# Binder mutations against a DUF1878 domain-containing protein

The target is a DUF1878 domain-containing protein from Bacillales.

Target sequence: MEEQELLDRLDFIEFRQRLLFENNSYARLLFDHEITREQSDRIYDLLDDFRNSIDNGEDVHHGSFEQRIYEIAPHTSGDYHFAESVAKINHERGSYEEVFEHLYGDAPKFQNYINNHNNN

Starting minibinder sequence: SLKVEDLKNFQFDPAQIPFYIKELEGAVVVLREFLKDGSISKKTRELVEDELEFSLAFIKKLRQ

Modelled complex:
């Protein structure tokens, strides 16, 4: 096995063990979908990009967010539930809250979640 | 990187222990196979050994 390939596999193992150690809903989402450290870093960059777009008064749409997630993690392509969960679970933990709200805040399926989150 | 001493503060749901042990044991098998590769650098071998040590300690913690 080439050494760089072995180092990449080692980094994935290390990252998955960190996710088990962190033992929170977002870490479990990444673990269950076999997200790499590099892909996780790029998902945070994407959340930052959307935050910046919102801060600049630009319109954002869930379709474009979902496509960006598929570009970062191609094995999740077409699984819009994964992309939704990235935004929603971060909202649950108080991270990037405006991103979920601008992307999914009007979606009927999330209204019970939003009402419970805002009232409690 | 996580180190063995970080495990002192780890808390977990007892219902998930079998799942965690299964995943960690899978990692241990792979890490041991990496150590059989005689062509990797000494530095890379040390990184593998460090992660193997952490993985084994994690399993031991979960079995307490």
């Amino acid at each position: 096995m080439e050494e760089q390939e072995l180092l990449d596999r080692l980094d994935f193992i290390e990252f998955r063990q960190r996710l088990l150690f962190e033992n929170n809903s977002y870490a479990r989402l990444l673990f269950d979908h076999e997200i790499t450290r590099e892909q996780s870093d790029r998902i945070y960059d994407l959340l930052d990009d959307f935050r910046n777009s919102i801060d600049n008064g630009e319109d954002v749409h869930h379709g474009s967010f979902e496509q960006r997630i598929y570009e970062i993690a191609p094995h999740t392509s077409g699984d819009y539930h994964f992309a939704e969960s990235v935004a929603k679970i971060n909202h649950e933990r108080g991270s990037y809250e405006e991103v979920f709200e601008h992307l999914y805040g009007d979606a009927p399926k999330f209204q019970n979640y939003i009402n419970n989150h805002n009232n409690n | 990187s996580l180190k063995v001493e970080d495990l002192k503060n780890f808390q977990f749901d007892p219902a998930q222990i079998p799942f965690y042990i299964k995943e960690l044991e899978g990692a241990v098998v792979v890490l041991r196979e990496f150590l059989k590769d005689g062509s990797i650098s000494k530095k890379t071998r040390e990184l593998v050994e460090d992660e193997l040590e952490f993985s084994l300690a994690f399993i031991k913690k979960l079995r307490q």

All structures and binding effects described here are computed rather than measured.

## Trial 1: D to P at position 6, L to I at position 47

What happens with proline in the binder's first helix and isoleucine in its third?

Result: The pair is predicted to bind far worse than the start, which remains the running best. Originally, D6 only grazes target F21, and L47 target L7 and L10. The variant has no reliable pose. Proline may disrupt the helix, but its effect is not isolated.

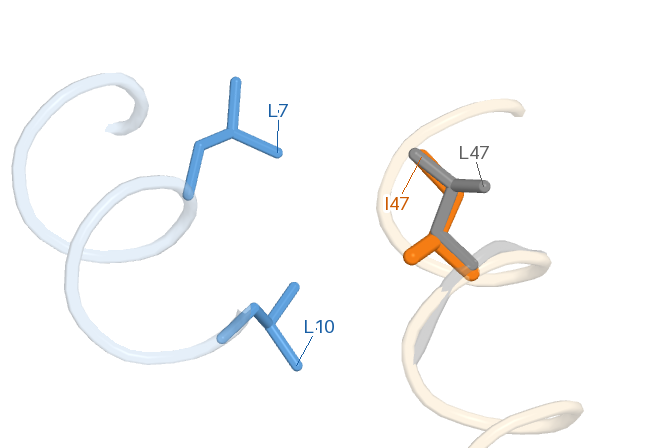
L to I at position 47, with the old side chain gray, the new one orange, and target L7 and L10 blue. Here and below, any dashes link polar atoms that lie close in one sampled model; the text counts only contacts that most of the models share.

## Trial 2: F to N at position 12, S to F at position 55

Does it help to remove a loop's aromatic ring and add one to helix 3?

Result: This variant scores far below the start. F12 brushes target N23, while S55 donates or accepts a hydrogen bond with target Q17, which a phenylalanine side chain cannot do. That loss may matter, though the new pose is uncertain.

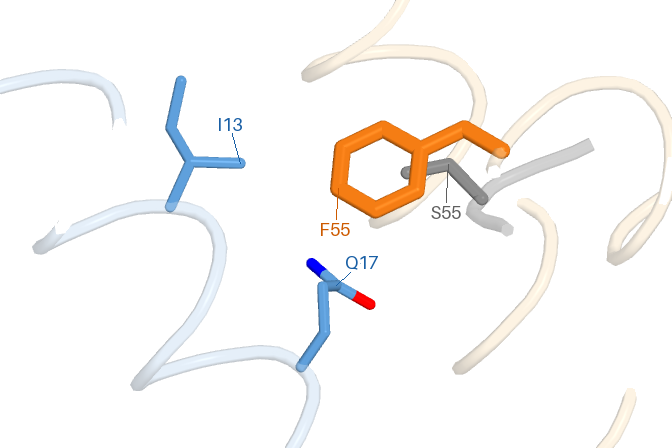
S to F at position 55, beside target I13 and Q17.

## Trial 3: F to W at position 58

How does a larger ring fare late in helix 3?

Result: It is predicted to weaken binding greatly. F58 rests against target F21, whereas the variant cannot be placed confidently. Tryptophan may be too bulky or too polar here.

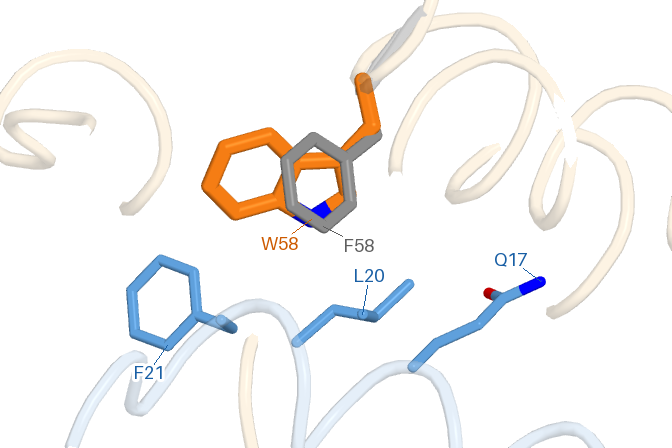
F to W at position 58, overlaid on the earlier pose near target Q17, L20 and F21.

## Trial 4: L to F at position 2

What does an aromatic residue do in the binder's opening loop?

Result: The mutation comes out far behind in the prediction. L2 lies against target R18 and F21, and a rigid ring may fit less well, but no dependable pose emerges to show this.

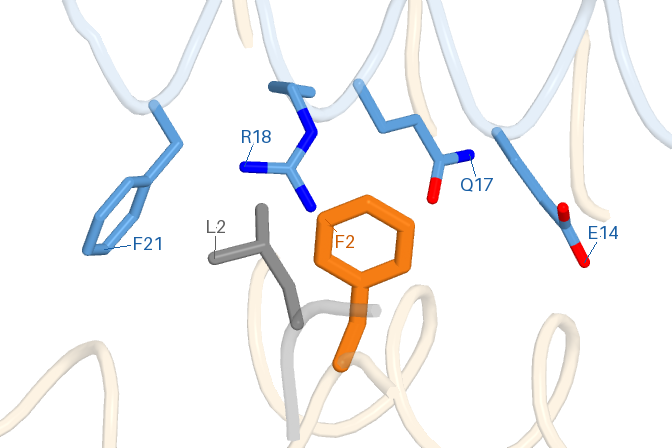
L to F at position 2, overlaid on the earlier pose near target E14, Q17, R18 and F21.

## Trial 5: L to V at position 31, F to S at position 54

What follows from shrinking side chains in helices 2 and 3?

Result: The design scores far below the start, with no trustworthy pose. L31 normally meets target I13, and F54 target Q17. Either smaller replacement could leave too little surface for packing.

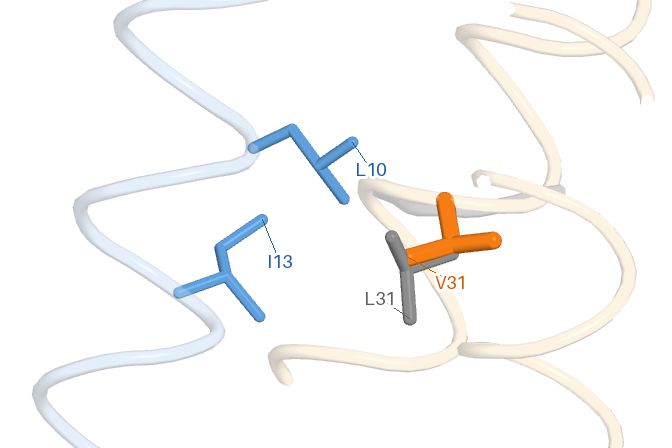
L to V at position 31, overlaid on the earlier pose near target L10 and I13.

## Trial 6: L to M at position 7

Does a more flexible hydrophobic side chain suit helix 1?

Result: This variant is predicted to bind better and becomes the running best. M7 contacts target F21, as leucine does. Elsewhere, binder F12 gains packing with target N23 and binder F54 with target F21, while binder E23 loses its salt bridge to target R16. The benefit may come from this wider adjustment.

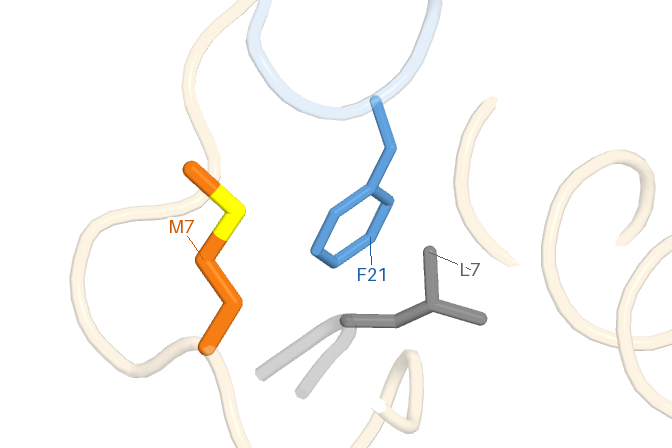
L to M at position 7 beside target F21, with the old binder overlaid on the new pose.

## Trial 7: Y to M at position 20

What if methionine replaces the tyrosine in helix 2?

Result: It scores about level with the running best and is not kept. M20 retains the packing against target L20 but loses the hydrogen bond to target N23, and binder E23 regains its salt bridge. The tyrosine's hydrogen bond appears dispensable, or its loss is offset.

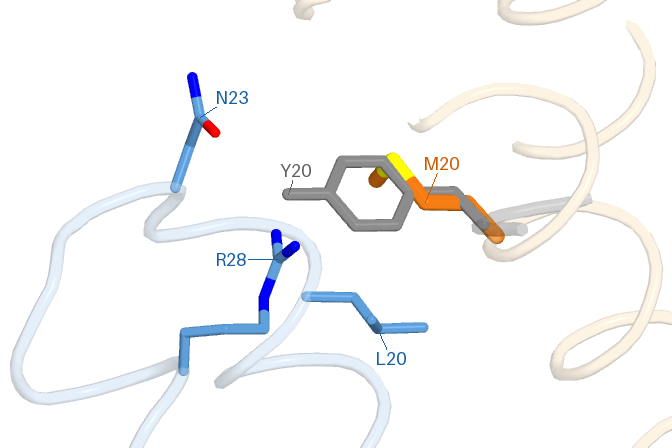
Y to M at position 20, with target L20, N23 and R28.

## Trial 8: S to F at position 41, F to W at position 58

How does added bulk in a loop and helix 3 affect the prediction?

Result: The pair comes out far behind the running best, without a credible pose. S41 hydrogen-bonds to target E3 through backbone and side chain, and F58 contacts target L20 and F21. Losing the hydroxyl may hurt, although tryptophan alone already fares badly in trial 3.

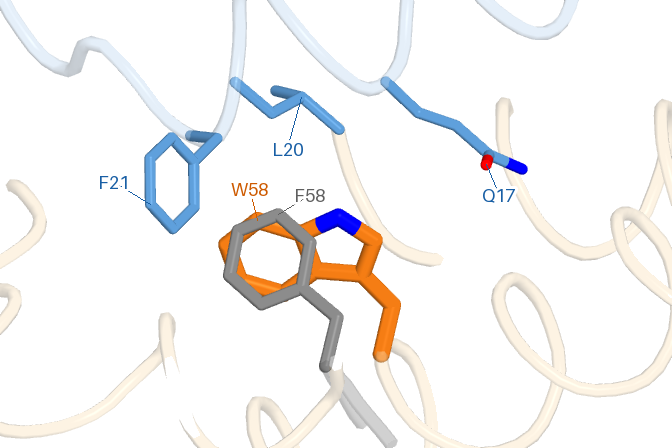
F to W at position 58, near target Q17, L20 and F21.

## Trial 9: F to Y at position 58

Does adding just a hydroxyl to this ring matter?

Result: Tyrosine is predicted to bind far worse, and its contacts cannot be assigned reliably. Like tryptophan, it adds size and a polar group, suggesting that the nonpolar patch at target L20 and F21 prefers plain phenylalanine.

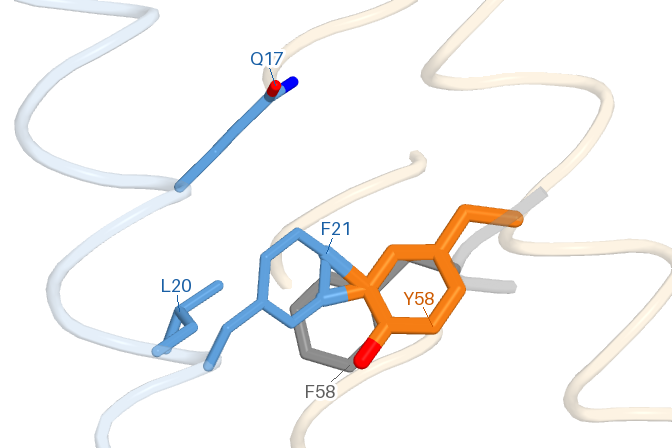
F to Y at position 58, near target Q17, L20 and F21.

## Trial 10: I to N at position 40

What does a polar amide do in the loop between helices 2 and 3?

Result: The mutation scores far below the running best and leaves the pose uncertain. I40 only skims target E3 and L6, so its contacts do not explain so large a drop.

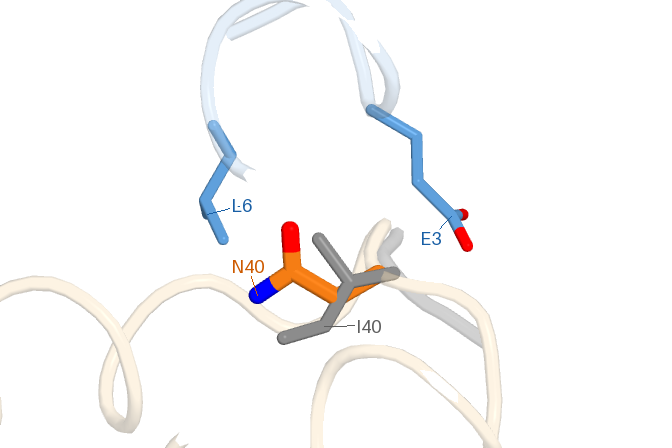
I to N at position 40, overlaid on the earlier pose near target E3 and L6.

## Trial 11: K to W at position 3

How does trading a charge for a large ring affect the opening loop?

Result: It is predicted to weaken binding sharply. W3 packs against target F21, which K3 hardly reaches, but binder L2 loses its own contact there. The new ring may displace a more useful interaction.

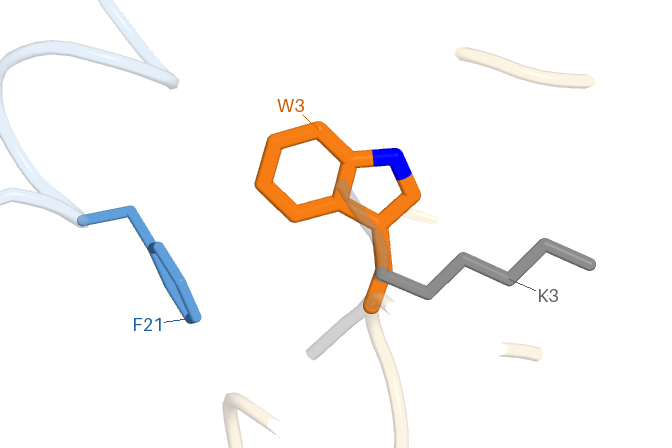
K to W at position 3, beside target F21.

## Trial 12: M to L at position 7, Y to I at position 20

What happens when leucine returns to helix 1 and isoleucine enters helix 2?

Result: The pair comes out ahead in the prediction and becomes the running best. L7 still meets target F21. I20 keeps the contact with target L20, now joined by binder F19, but gives up the hydrogen bond to target N23. Binder Q11 also loses its backbone bond to N23, and binder F54 its packing with target F21. Only position 20 now differs from the start, so isoleucine accounts for the gain over that design. Its compact, branched shape may fit better than tyrosine or methionine.

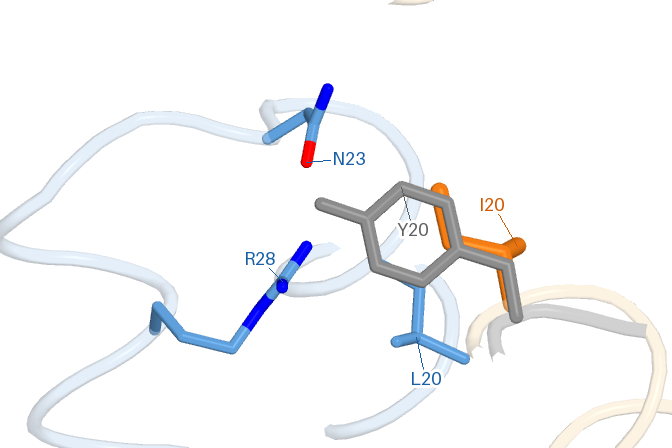
Y to I at position 20, with target L20, N23 and R28.

## Trial 13: E to D at position 23, F to M at position 54

Does a shorter acid in helix 2 pair well with methionine in helix 3?

Result: Together they score far below the running best. D23 keeps contact with target F31 and trades packing against target L20 for a salt bridge to target R16. Position 54 still just brushes target Q17. Despite gains elsewhere, binder L7 loses target F21 and binder F19 loses target L20, and these hydrophobic losses may outweigh the bridge.

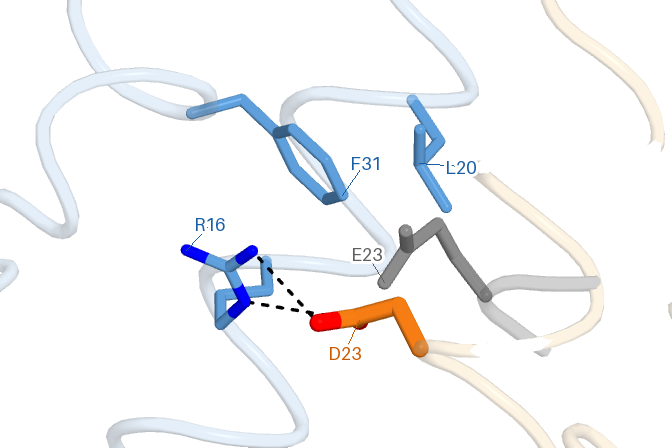
E to D at position 23, with target R16, L20 and F31.

## Trial 14: L to F at position 2

How does this mutation fare with I20 in place?

Result: Again it is predicted to bind far worse. F2 meets target R18 and F21 just as leucine does, while binder F19 loses target L20. These contacts leave the size of the penalty unexplained.

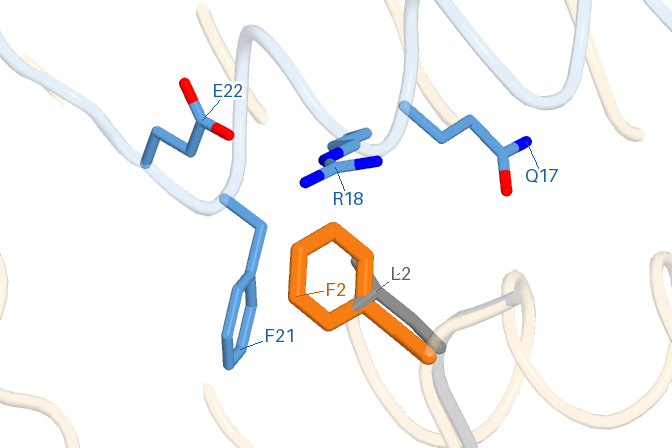
L to F at position 2, near target Q17, R18, F21 and E22.

## Trial 15: V to M at position 48, E to H at position 51

What comes of lengthening a hydrophobic residue and replacing an acid in helix 3?

Result: The variant falls far behind in the prediction. M48 reaches target L6 as well as L10. H51 keeps contact with target L10 and E14, removes the like-charge pairing with E14, and hydrogen-bonds to target Q17. However, binder L31, D37 and F58 lose contacts with target I13, M1 and L20, respectively, which may cost more than the local gains.

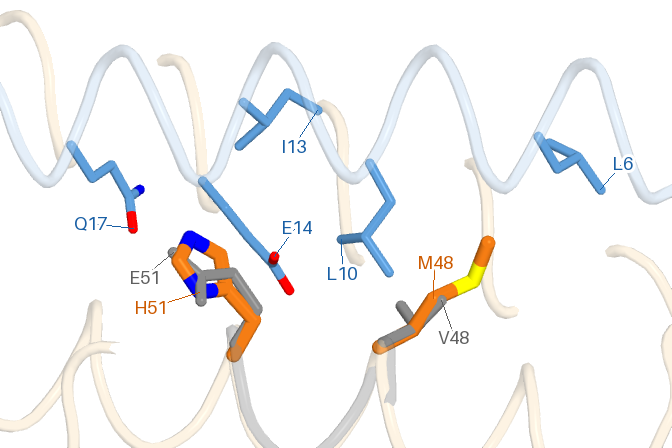
E to H at position 51 and V to M at position 48, with target L6, L10, I13, E14 and Q17.

## Trial 16: F to L at position 34, E to R at position 51

What if a smaller residue in helix 2 accompanies a charge reversal in helix 3?

Result: Predicted binding is about unchanged, so the running best stays. R51 replaces the like-charge pairing with a salt bridge to target E14 and hydrogen-bonds to target Q17. L34 keeps target L6 and gains M1 but loses R9, L10 and I13, while binder F58 loses target L20. Gains and losses may cancel.

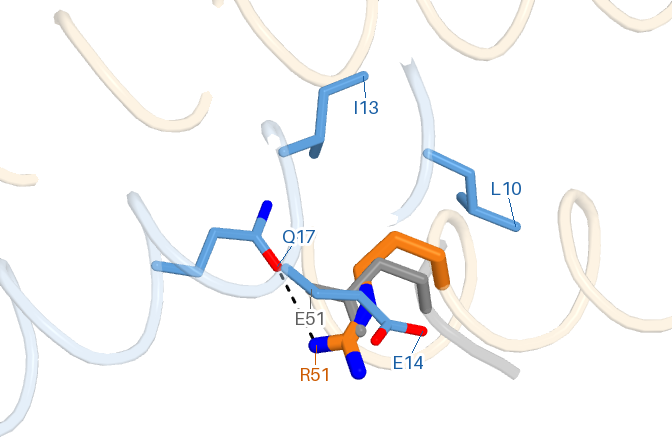
E to R at position 51, with target L10, I13, E14 and Q17.

## Trial 17: F to W at positions 10 and 34

How do larger rings fare in a loop and helix 2?

Result: They roughly tie with the running best in the prediction and are not carried forward. W10 keeps the packing against target F21 and adds a hydrogen bond to its backbone. W34 preserves contact with target L6, R9, L10 and I13. Binder L31 and D37 lose target I13 and M1, perhaps offsetting the new bond.

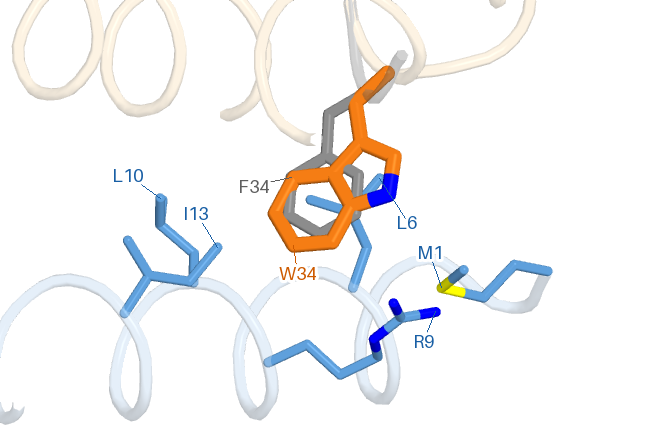
F to W at position 34, with target M1, L6, R9, L10 and I13.

## Trial 18: F to K at position 10

Does a flexible, positively charged residue suit the loop after helix 1?

Result: Lysine is predicted to strengthen binding and is kept. K10 preserves the packing against target F21 and adds hydrogen bonds to the backbones of target F21 and E22. Binder D6 gains contact with F21, binder Q16 switches its hydrogen bond from target R28 to N23, and binder F19 loses target L20. Since W10 also bonds to F21, reaching E22 or adding positive charge may make the difference.

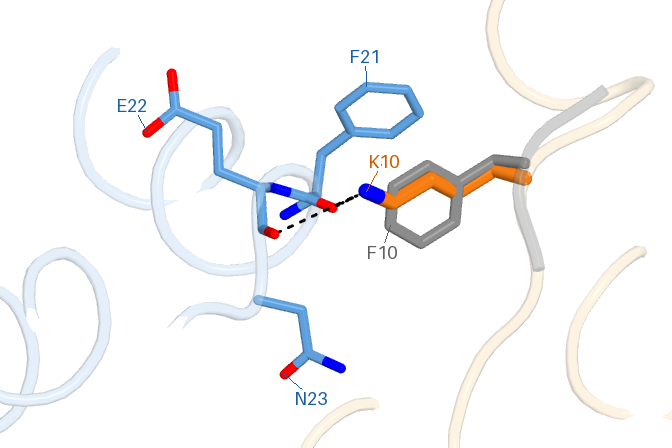
F to K at position 10, with target F21, E22 and N23.

## Which design ranks highest?

The trial 18 design scores far above the start, carrying Y to I at position 20 and F to K at position 10.

Its sequence: SLKVEDLKNKQFDPAQIPFIIKELEGAVVVLREFLKDGSISKKTRELVEDELEFSLAFIKKLRQ

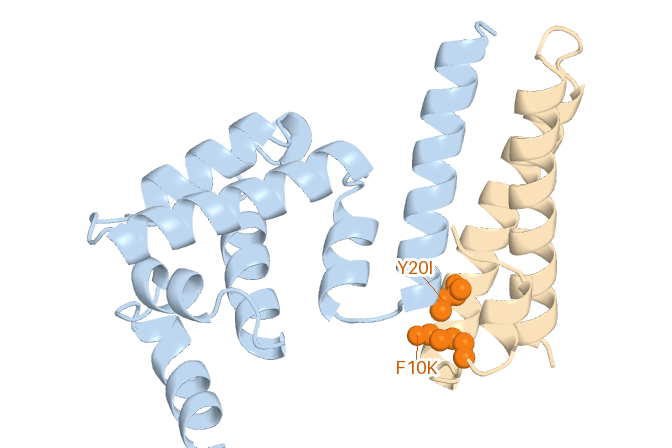
The whole final complex, with the target pale blue, the binder pale orange, and side chains that differ from the start as orange spheres.

## What does this target want from a binder?

The predictions favor closely fitted hydrophobic side chains around target L20 and F21: leucine at binder position 2, leucine or methionine at 7, isoleucine at 20 and phenylalanine at 58. At position 10 they favor lysine, whose carbon chain can pack while its amine reaches the target backbone.

Along target L6, L10 and I13, binder V30, L31, F34, I40 and V48 supply the modelled packing, with tryptophan apparently tolerated at 34. The small hydroxyl residues at binder positions 41 and 44 hydrogen-bond to target E3.

The predictions argue against phenylalanine at binder position 2, tryptophan at 3, asparagine at 40, and tyrosine or tryptophan at 58. They also discourage buying a salt bridge with hydrophobic contact, since the paired mutations that make this trade bring no predicted gain.